The target was a type II toxin-antitoxin system YafQ family toxin.

Target sequence: MKKISRTNRFKKDYKLMMKRSKAIELLDKLIIKLFNEEKLEVKYKDHQLMGIYRDSRECHVEPDWLLIYRIENDELILERTGSHSDLFE

Starting nanobody, numbered sequentially along its chain: QVQLQESGGGLVQAGGSLRLSCTTSGRTFSLGGLSWFRQAPGEEREFVGAIAWDGRYTDYADSVKGRFTISRDNAKNTFYLQMNSLKTEDTAVYYCAASRGFLGYEAEDFDYWGQGTQVTVSS

Structure prediction before any mutation:
Amino acid sequence: MKKISRTNRFKKDYKLMMKRSKAIELLDKLIIKLFNEEKLEVKYKDHQLMGIYRDSRECHVEPDWLLIYRIENDELILERTGSHSDLFE
Amino acid sequence: QVQLQESGGGLVQAGGSLRLSCTTSGRTFSLGGLSWFRQAPGEEREFVGAIAWDGRYTDYADSVKGRFTISRDNAKNTFYLQMNSLKTEDTAVYYCAASRGFLGYEAEDFDYWGQGTQVTVSS
């Protein structure tokens, strides 16, 4: 892809994951795989979201650590990251 | 531990160019990225740009985008900030900083800092 961009919400989410001492290198590795258009392993459970979020996809860094992203015009847009509770409460 | 040291600061006229270096040493294998910050007197440190540790992605603050370029030399553990089309508002002490993640933006996100190098842009 041509570039990565991040929403303001993602920037805050990323800082929260670091403050929680999450293994941020796992998230970084997944982002790089997506940027390079690598085939994702089944464990990431990458899928399209539904409803108003249908332009976005969800990946699992860990079972309860999600990455929400979308792809537009060769741009990887990072929208949210965190637990189910962080993202959907 | 990780040590960072900046060099290459100085006096330059507006419209000119300058290249800063950040030499890294120690346990750098745990780092995800390196960032440049700057601080003018009486101001908070301001994000300038970042590079992923593998060099495959860069990001810049809007105020410097298109004028500044970050790069690295893996063999020497050195990162560079190339500053072109300098303006008087670019006058500051420039710092390199490192963290576990490559997507940090605020000074508090960084554990390792250099001592800074002064850049002065005269009109």

Every structure and outcome described here came from a model's prediction, not from an experiment.

## Candidate 1: position 106

With arginine in place of the binder's Glu106, predicted binding deteriorated sharply relative to the starting design. Glu106, in CDR3, had only grazed target Lys15, and the variant could not be placed reliably on the target. Turning a negative side chain into a positive one beside a lysine probably introduced repulsion. The starting design remained the parent sequence.

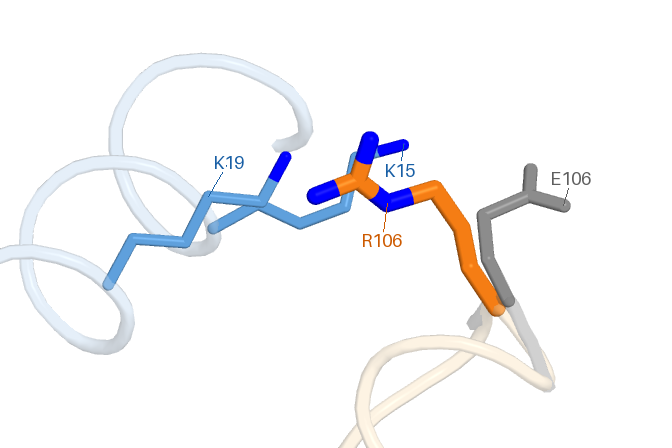
Arginine (orange) in place of Glu106 (gray), overlaid on the parent's pose, with target Lys15 and Lys19 (blue). In every panel, a dashed line is a polar contact in that particular model; the text counts only contacts that most of the models share.

## Candidate 2: positions 57 and 59

For asparagine in place of Tyr57 and glutamate in place of Asp59, both in CDR2, computed binding was far lower. Tyr57 had rested against target Ile4 and Phe35, whereas Asp59 had no lasting contact. No dependable complex emerged, and the pair was dropped. Removing a ring from a hydrophobic patch was the likelier cause, although the two effects could not be separated.

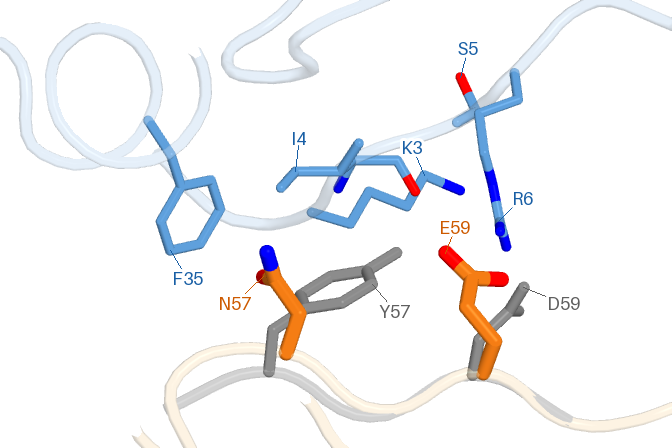
Asparagine in place of Tyr57 and glutamate in place of Asp59, overlaid on the parent's pose, with target Ile4, Arg6 and Phe35.

## Candidate 3: positions 99 and 100

Introducing tyrosine in place of Ser99 and asparagine in place of Arg100 into CDR3 greatly lowered the predicted affinity. Ser99 had no regular partner, but Arg100 had lain against target Ile24 and hydrogen-bonded to the backbone of target Lys22. The variant had no well-defined binding position and was set aside. Asparagine may have been too short for those contacts, or tyrosine may have crowded the loop.

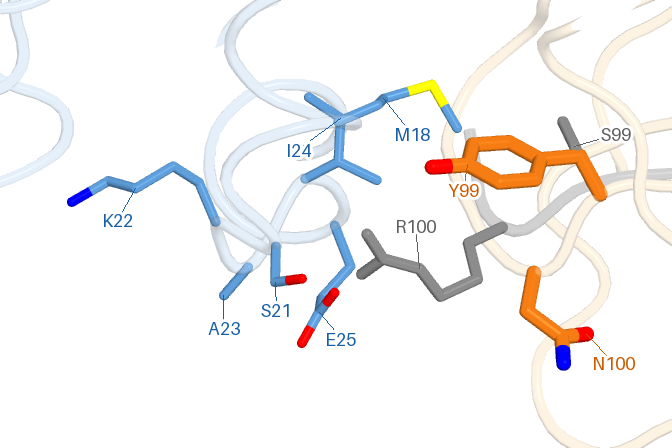
Tyrosine in place of Ser99 and asparagine in place of Arg100, overlaid on the parent's pose, with target Met18, Lys22 and Ile24.

## Candidate 4: positions 59 and 100

Serine in place of both Asp59 and Arg100 seemed to hurt modelled binding badly. The binder's placement was again uncertain, and neither swap was kept. Serine presumably could not reach target Lys22 and Ile24 as arginine had. Two losses now implicated Arg100, though each involved a second swap.

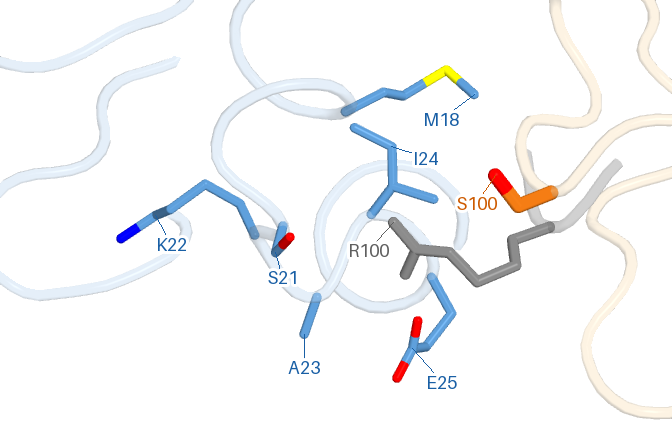
Serine in place of Arg100, with target Met18, Lys22 and Ile24.

## Candidate 5: position 109

In the modelled complex, the variant with tryptophan in place of Asp109 bound about as favorably as the parent sequence. This CDR3 aspartate had only brushed target Lys15, whereas the indole ring packed against it. Meanwhile, binder Leu103 exchanged target Phe10 for Ile31. The added packing may have merely offset the loss of a negative charge near the lysine, and the swap was not retained.

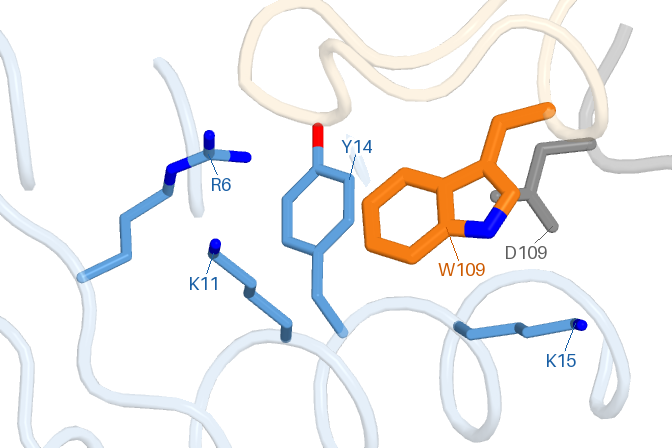
Tryptophan in place of Asp109, with target Arg6, Lys11, Tyr14 and Lys15.

## Candidate 6: position 56

With aspartate in place of Arg56 in CDR2, predicted binding persisted essentially unchanged. The long arginine had leaned on target Ile32, which the short aspartate scarcely reached. Tolerance of both a shorter side chain and an opposite charge suggested that this contact contributed little. The parent sequence stayed as it was.

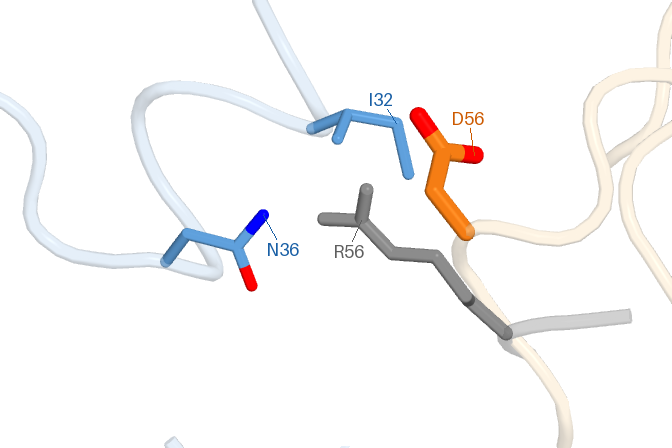
Aspartate in place of Arg56, with target Ile32 and Asn36.

## Candidate 7: positions 57 and 100

For arginine in place of Tyr57 and methionine in place of Arg100, expected binding was much lower. No credible arrangement of the complex was found, and both swaps were discarded. Arginine would have brought a charge to the target's nonpolar Ile4 and Phe35, while methionine's side chain could not donate a hydrogen bond to the backbone of target Lys22. Either might have been responsible.

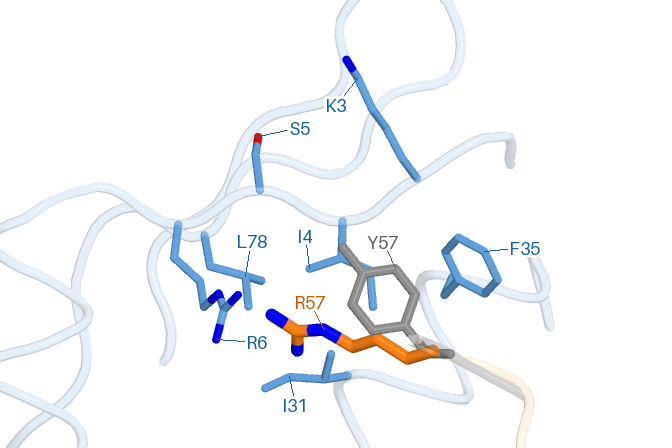
Arginine in place of Tyr57, overlaid on the parent's pose, with target Ile4, Arg6 and Phe35.

## Candidate 8: position 57

Introducing glutamine in place of Tyr57 lowered the binder's computed affinity steeply. This swap alone left the binding geometry unresolved, so the tyrosine stayed. A flexible, polar amide was apparently a poor substitute for a broad ring against target Ile4 and Phe35. Losing Tyr57 could therefore have been enough to explain candidates 2 and 7.

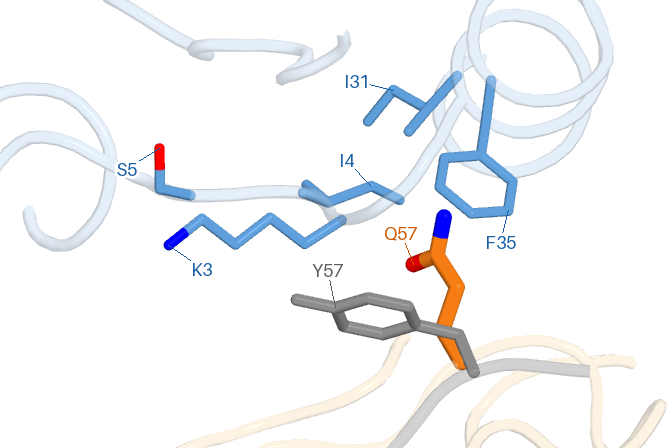
Glutamine in place of Tyr57, overlaid on the parent's pose, with target Ile4, Ile31 and Phe35.

## Candidate 9: positions 57 and 105

Arginine in place of Tyr57, together with phenylalanine in place of Tyr105, appeared to damage predicted binding severely. Tyr105, in CDR3, had packed against target Arg6, but the new complex was too uncertain for its contacts to be read. The loss of Tyr57 offered a sufficient explanation, so this rejected pair revealed little about position 105.

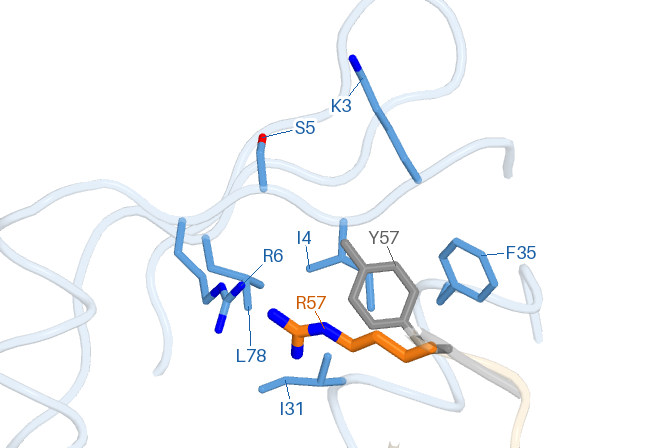
Arginine in place of Tyr57, overlaid on the parent's pose, with target Ile4, Arg6, Ile31 and Phe35.

## Candidate 10: position 103

In the computed complex, the variant with phenylalanine in place of Leu103 bound more favorably than the parent sequence. The CDR3 leucine had contacted target Arg6, Phe10 and Tyr14. Phenylalanine packed against target Ile4, Tyr14, Asp28 and Ile31, and its backbone hydrogen-bonded to Arg6 and Tyr14.

The larger ring seemed to fill the space between the target's strand and helices more fully, even though binder Phe102 lost its packing against target Asp28 and Ile32. This candidate became the parent sequence.

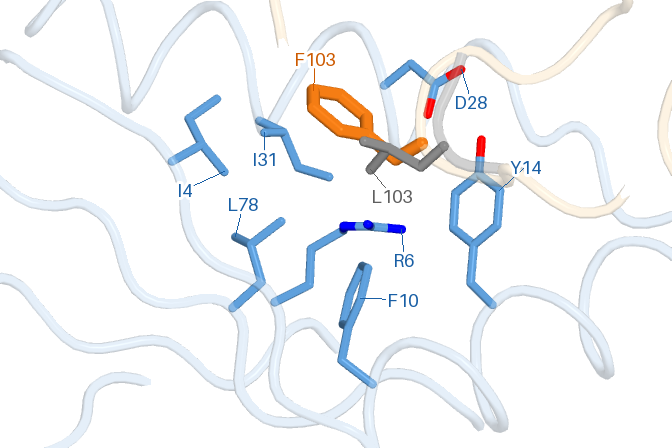
Phenylalanine in place of Leu103, with target Ile4, Arg6, Phe10, Tyr14, Asp28 and Ile31.

## Candidate 11: position 101

With phenylalanine in place of Gly101 in CDR3, modelled binding deteriorated relative to the new parent sequence. Glycine had lightly touched target Tyr14, Met18, Ile24 and Asp28, and the ring packed against Tyr14, Met18 and Ile24. These closer contacts did not explain the loss. The loop may have needed glycine's small size or backbone freedom, and Gly101 was retained.

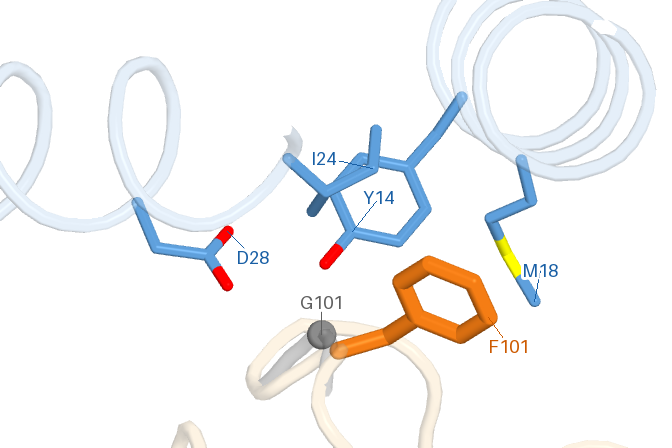
Phenylalanine in place of Gly101, with target Tyr14, Met18, Ile24 and Asp28.

## Candidate 12: position 103

For asparagine in place of Phe103, predicted binding was far lower. The ring had sat among target Ile4, Tyr14, Asp28 and Ile31, and without it the binder had no convincing placement. A small polar side chain probably left this largely hydrophobic site underfilled, so Phe103 stayed.

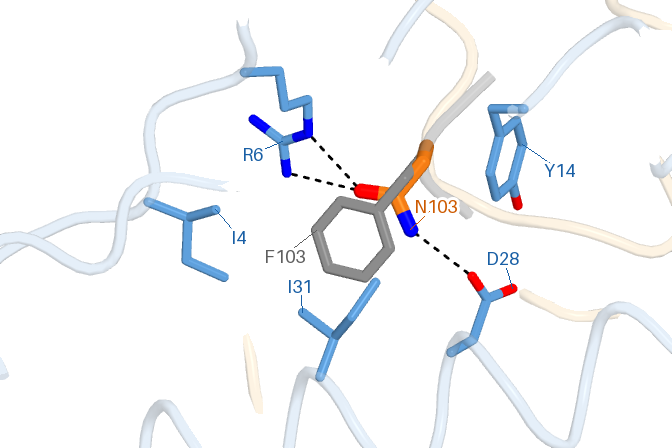
Asparagine in place of Phe103, with target Ile4, Arg6, Tyr14, Asp28 and Ile31.

## Candidate 13: position 105

Introducing leucine in place of Tyr105 greatly raised the binder's expected affinity. Whereas tyrosine had lain against target Arg6, leucine settled on Tyr14 and Met18 of a target helix. Binder Glu106 gained packing against target Lys11 and salt bridges to Lys11 and Lys15. In exchange, binder Glu108 lost its bridge to Lys15, and binder Phe103 stopped packing against Tyr14.

Leucine may have suited the nonpolar helix surface while letting the loop bring Glu106 toward the lysines. This candidate, carrying Phe103 and Leu105, became the parent sequence.

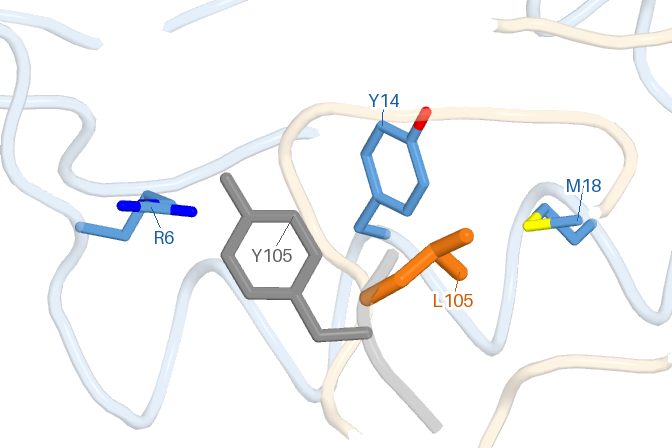
Leucine in place of Tyr105, with target Arg6, Tyr14 and Met18.

## Candidate 14: position 103

Leucine in place of Phe103, a return to the starting residue, seemed to hurt computed binding greatly. Leucine kept the packing against target Asp28, Ile31 and Ile32 and added a backbone hydrogen bond to Asp28, but no longer packed against Ile4. Binder Tyr57 gained contact with target Ile32, while binder Glu106 lost its salt bridge to target Lys15.

As in candidate 10, hydrophobicity alone appeared insufficient, and the ring's reach toward Ile4 probably mattered. The parent sequence kept Phe103.

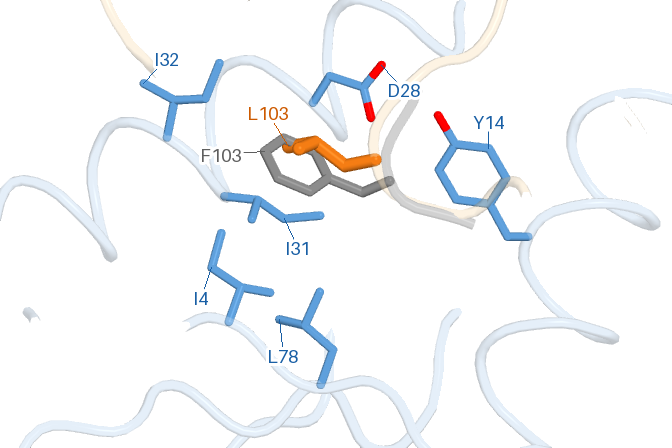
Leucine in place of Phe103, with target Ile4, Tyr14, Asp28, Ile31 and Ile32.

## Candidate 15: position 57

In the predicted complex, the variant with methionine in place of Tyr57 bound less favorably than the parent sequence. Methionine preserved the contacts with target Ile4 and Phe35 and added Ile32. Binder Asp59 and Glu108 formed salt bridges to target Arg6 and Lys15, respectively, and binder Phe103 regained its packing against target Tyr14. Binder Glu106, however, ceased to pack against target Lys11.

The contacts gave no clear reason for the decline, and the candidate was not adopted. The penalty was smaller than with glutamine, plausibly because methionine is nonpolar.

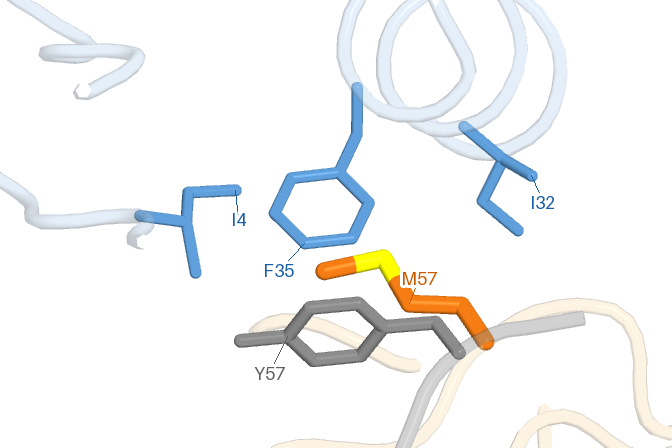
Methionine in place of Tyr57, with target Ile4, Ile32 and Phe35.

## Candidate 16: positions 57 and 104

With methionine in place of Tyr57 and leucine in place of Gly104, predicted binding improved on the parent sequence. Met57 again covered target Ile4, Ile32 and Phe35. In CDR3, Gly104 had only skimmed target Phe10, Lys11, Tyr14 and Lys15, whereas leucine packed against Tyr14 and Met18. Binder Asp59 gained a salt bridge to target Arg6, and binder Phe103 gained packing against Arg6 and Tyr14, while binder Glu106 lost its packing and salt bridge with target Lys11.

Because methionine alone had been unfavorable, the gain pointed to Leu104, which probably buried more of the nonpolar helix surface. Leu104 was never tested alongside Tyr57, and both swaps were carried forward.

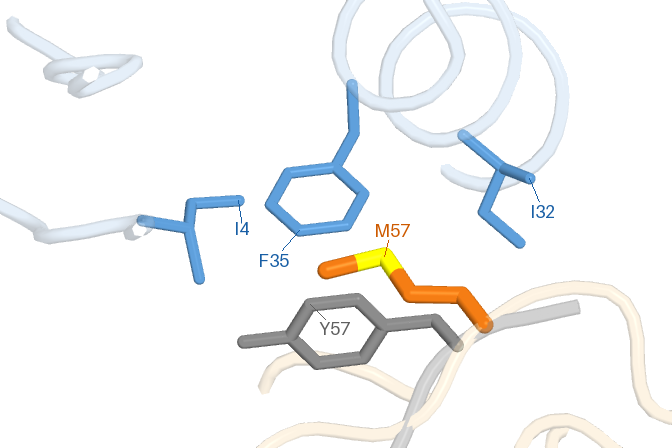
Methionine in place of Tyr57, with target Ile4, Ile32 and Phe35.

## The resulting design

Candidate 16 was the best overall, with a confidently modelled interface and far better predicted binding than the starting nanobody. It differed from the start by Met57, Phe103, Leu104 and Leu105.

Final sequence: QVQLQESGGGLVQAGGSLRLSCTTSGRTFSLGGLSWFRQAPGEEREFVGAIAWDGRMTDYADSVKGRFTISRDNAKNTFYLQMNSLKTEDTAVYYCAASRGFFLLEAEDFDYWGQGTQVTVSS

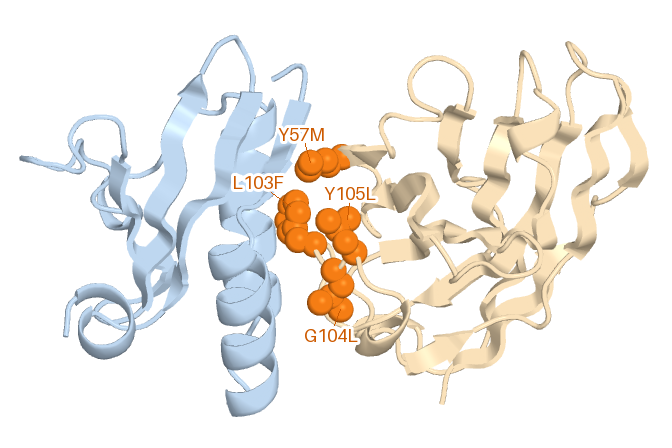
The whole final complex, with the target pale blue, the binder pale orange and the side chains that differ from the start as orange spheres.

Against this target, the predictions favored a hydrophobic stretch in the binder's CDR3. Position 103 did best with phenylalanine, which reached from target Ile4 to Tyr14, Ile31 and Ile32. Leucine was preferred at 104 and 105. In the final complex Leu104 covered target Tyr14 and Met18 while Leu105 lay against Arg6, suggesting that the helix patch could accept a leucine from either position. In CDR2, position 57 called for a large, mostly nonpolar side chain against target Ile4 and Phe35, with tyrosine ahead of methionine in the direct comparison.

Charged residues bordered this core. Binder Asp59 paired with target Arg6, framework Asp62 with target Lys3, and binder Glu106 and Asp109 with target Lys15. Binder Arg100, which ended up against target Ile24 and hydrogen-bonded to the backbone of Met18, seemed worth preserving, although it was never changed alone. Positions 56 and 109 each tolerated the swap tried there.

The predictions argued against strongly polar or charged side chains at binder position 57, smaller residues at 103, a bulky ring in place of Gly101, and a positive charge at 106 facing the target's lysines.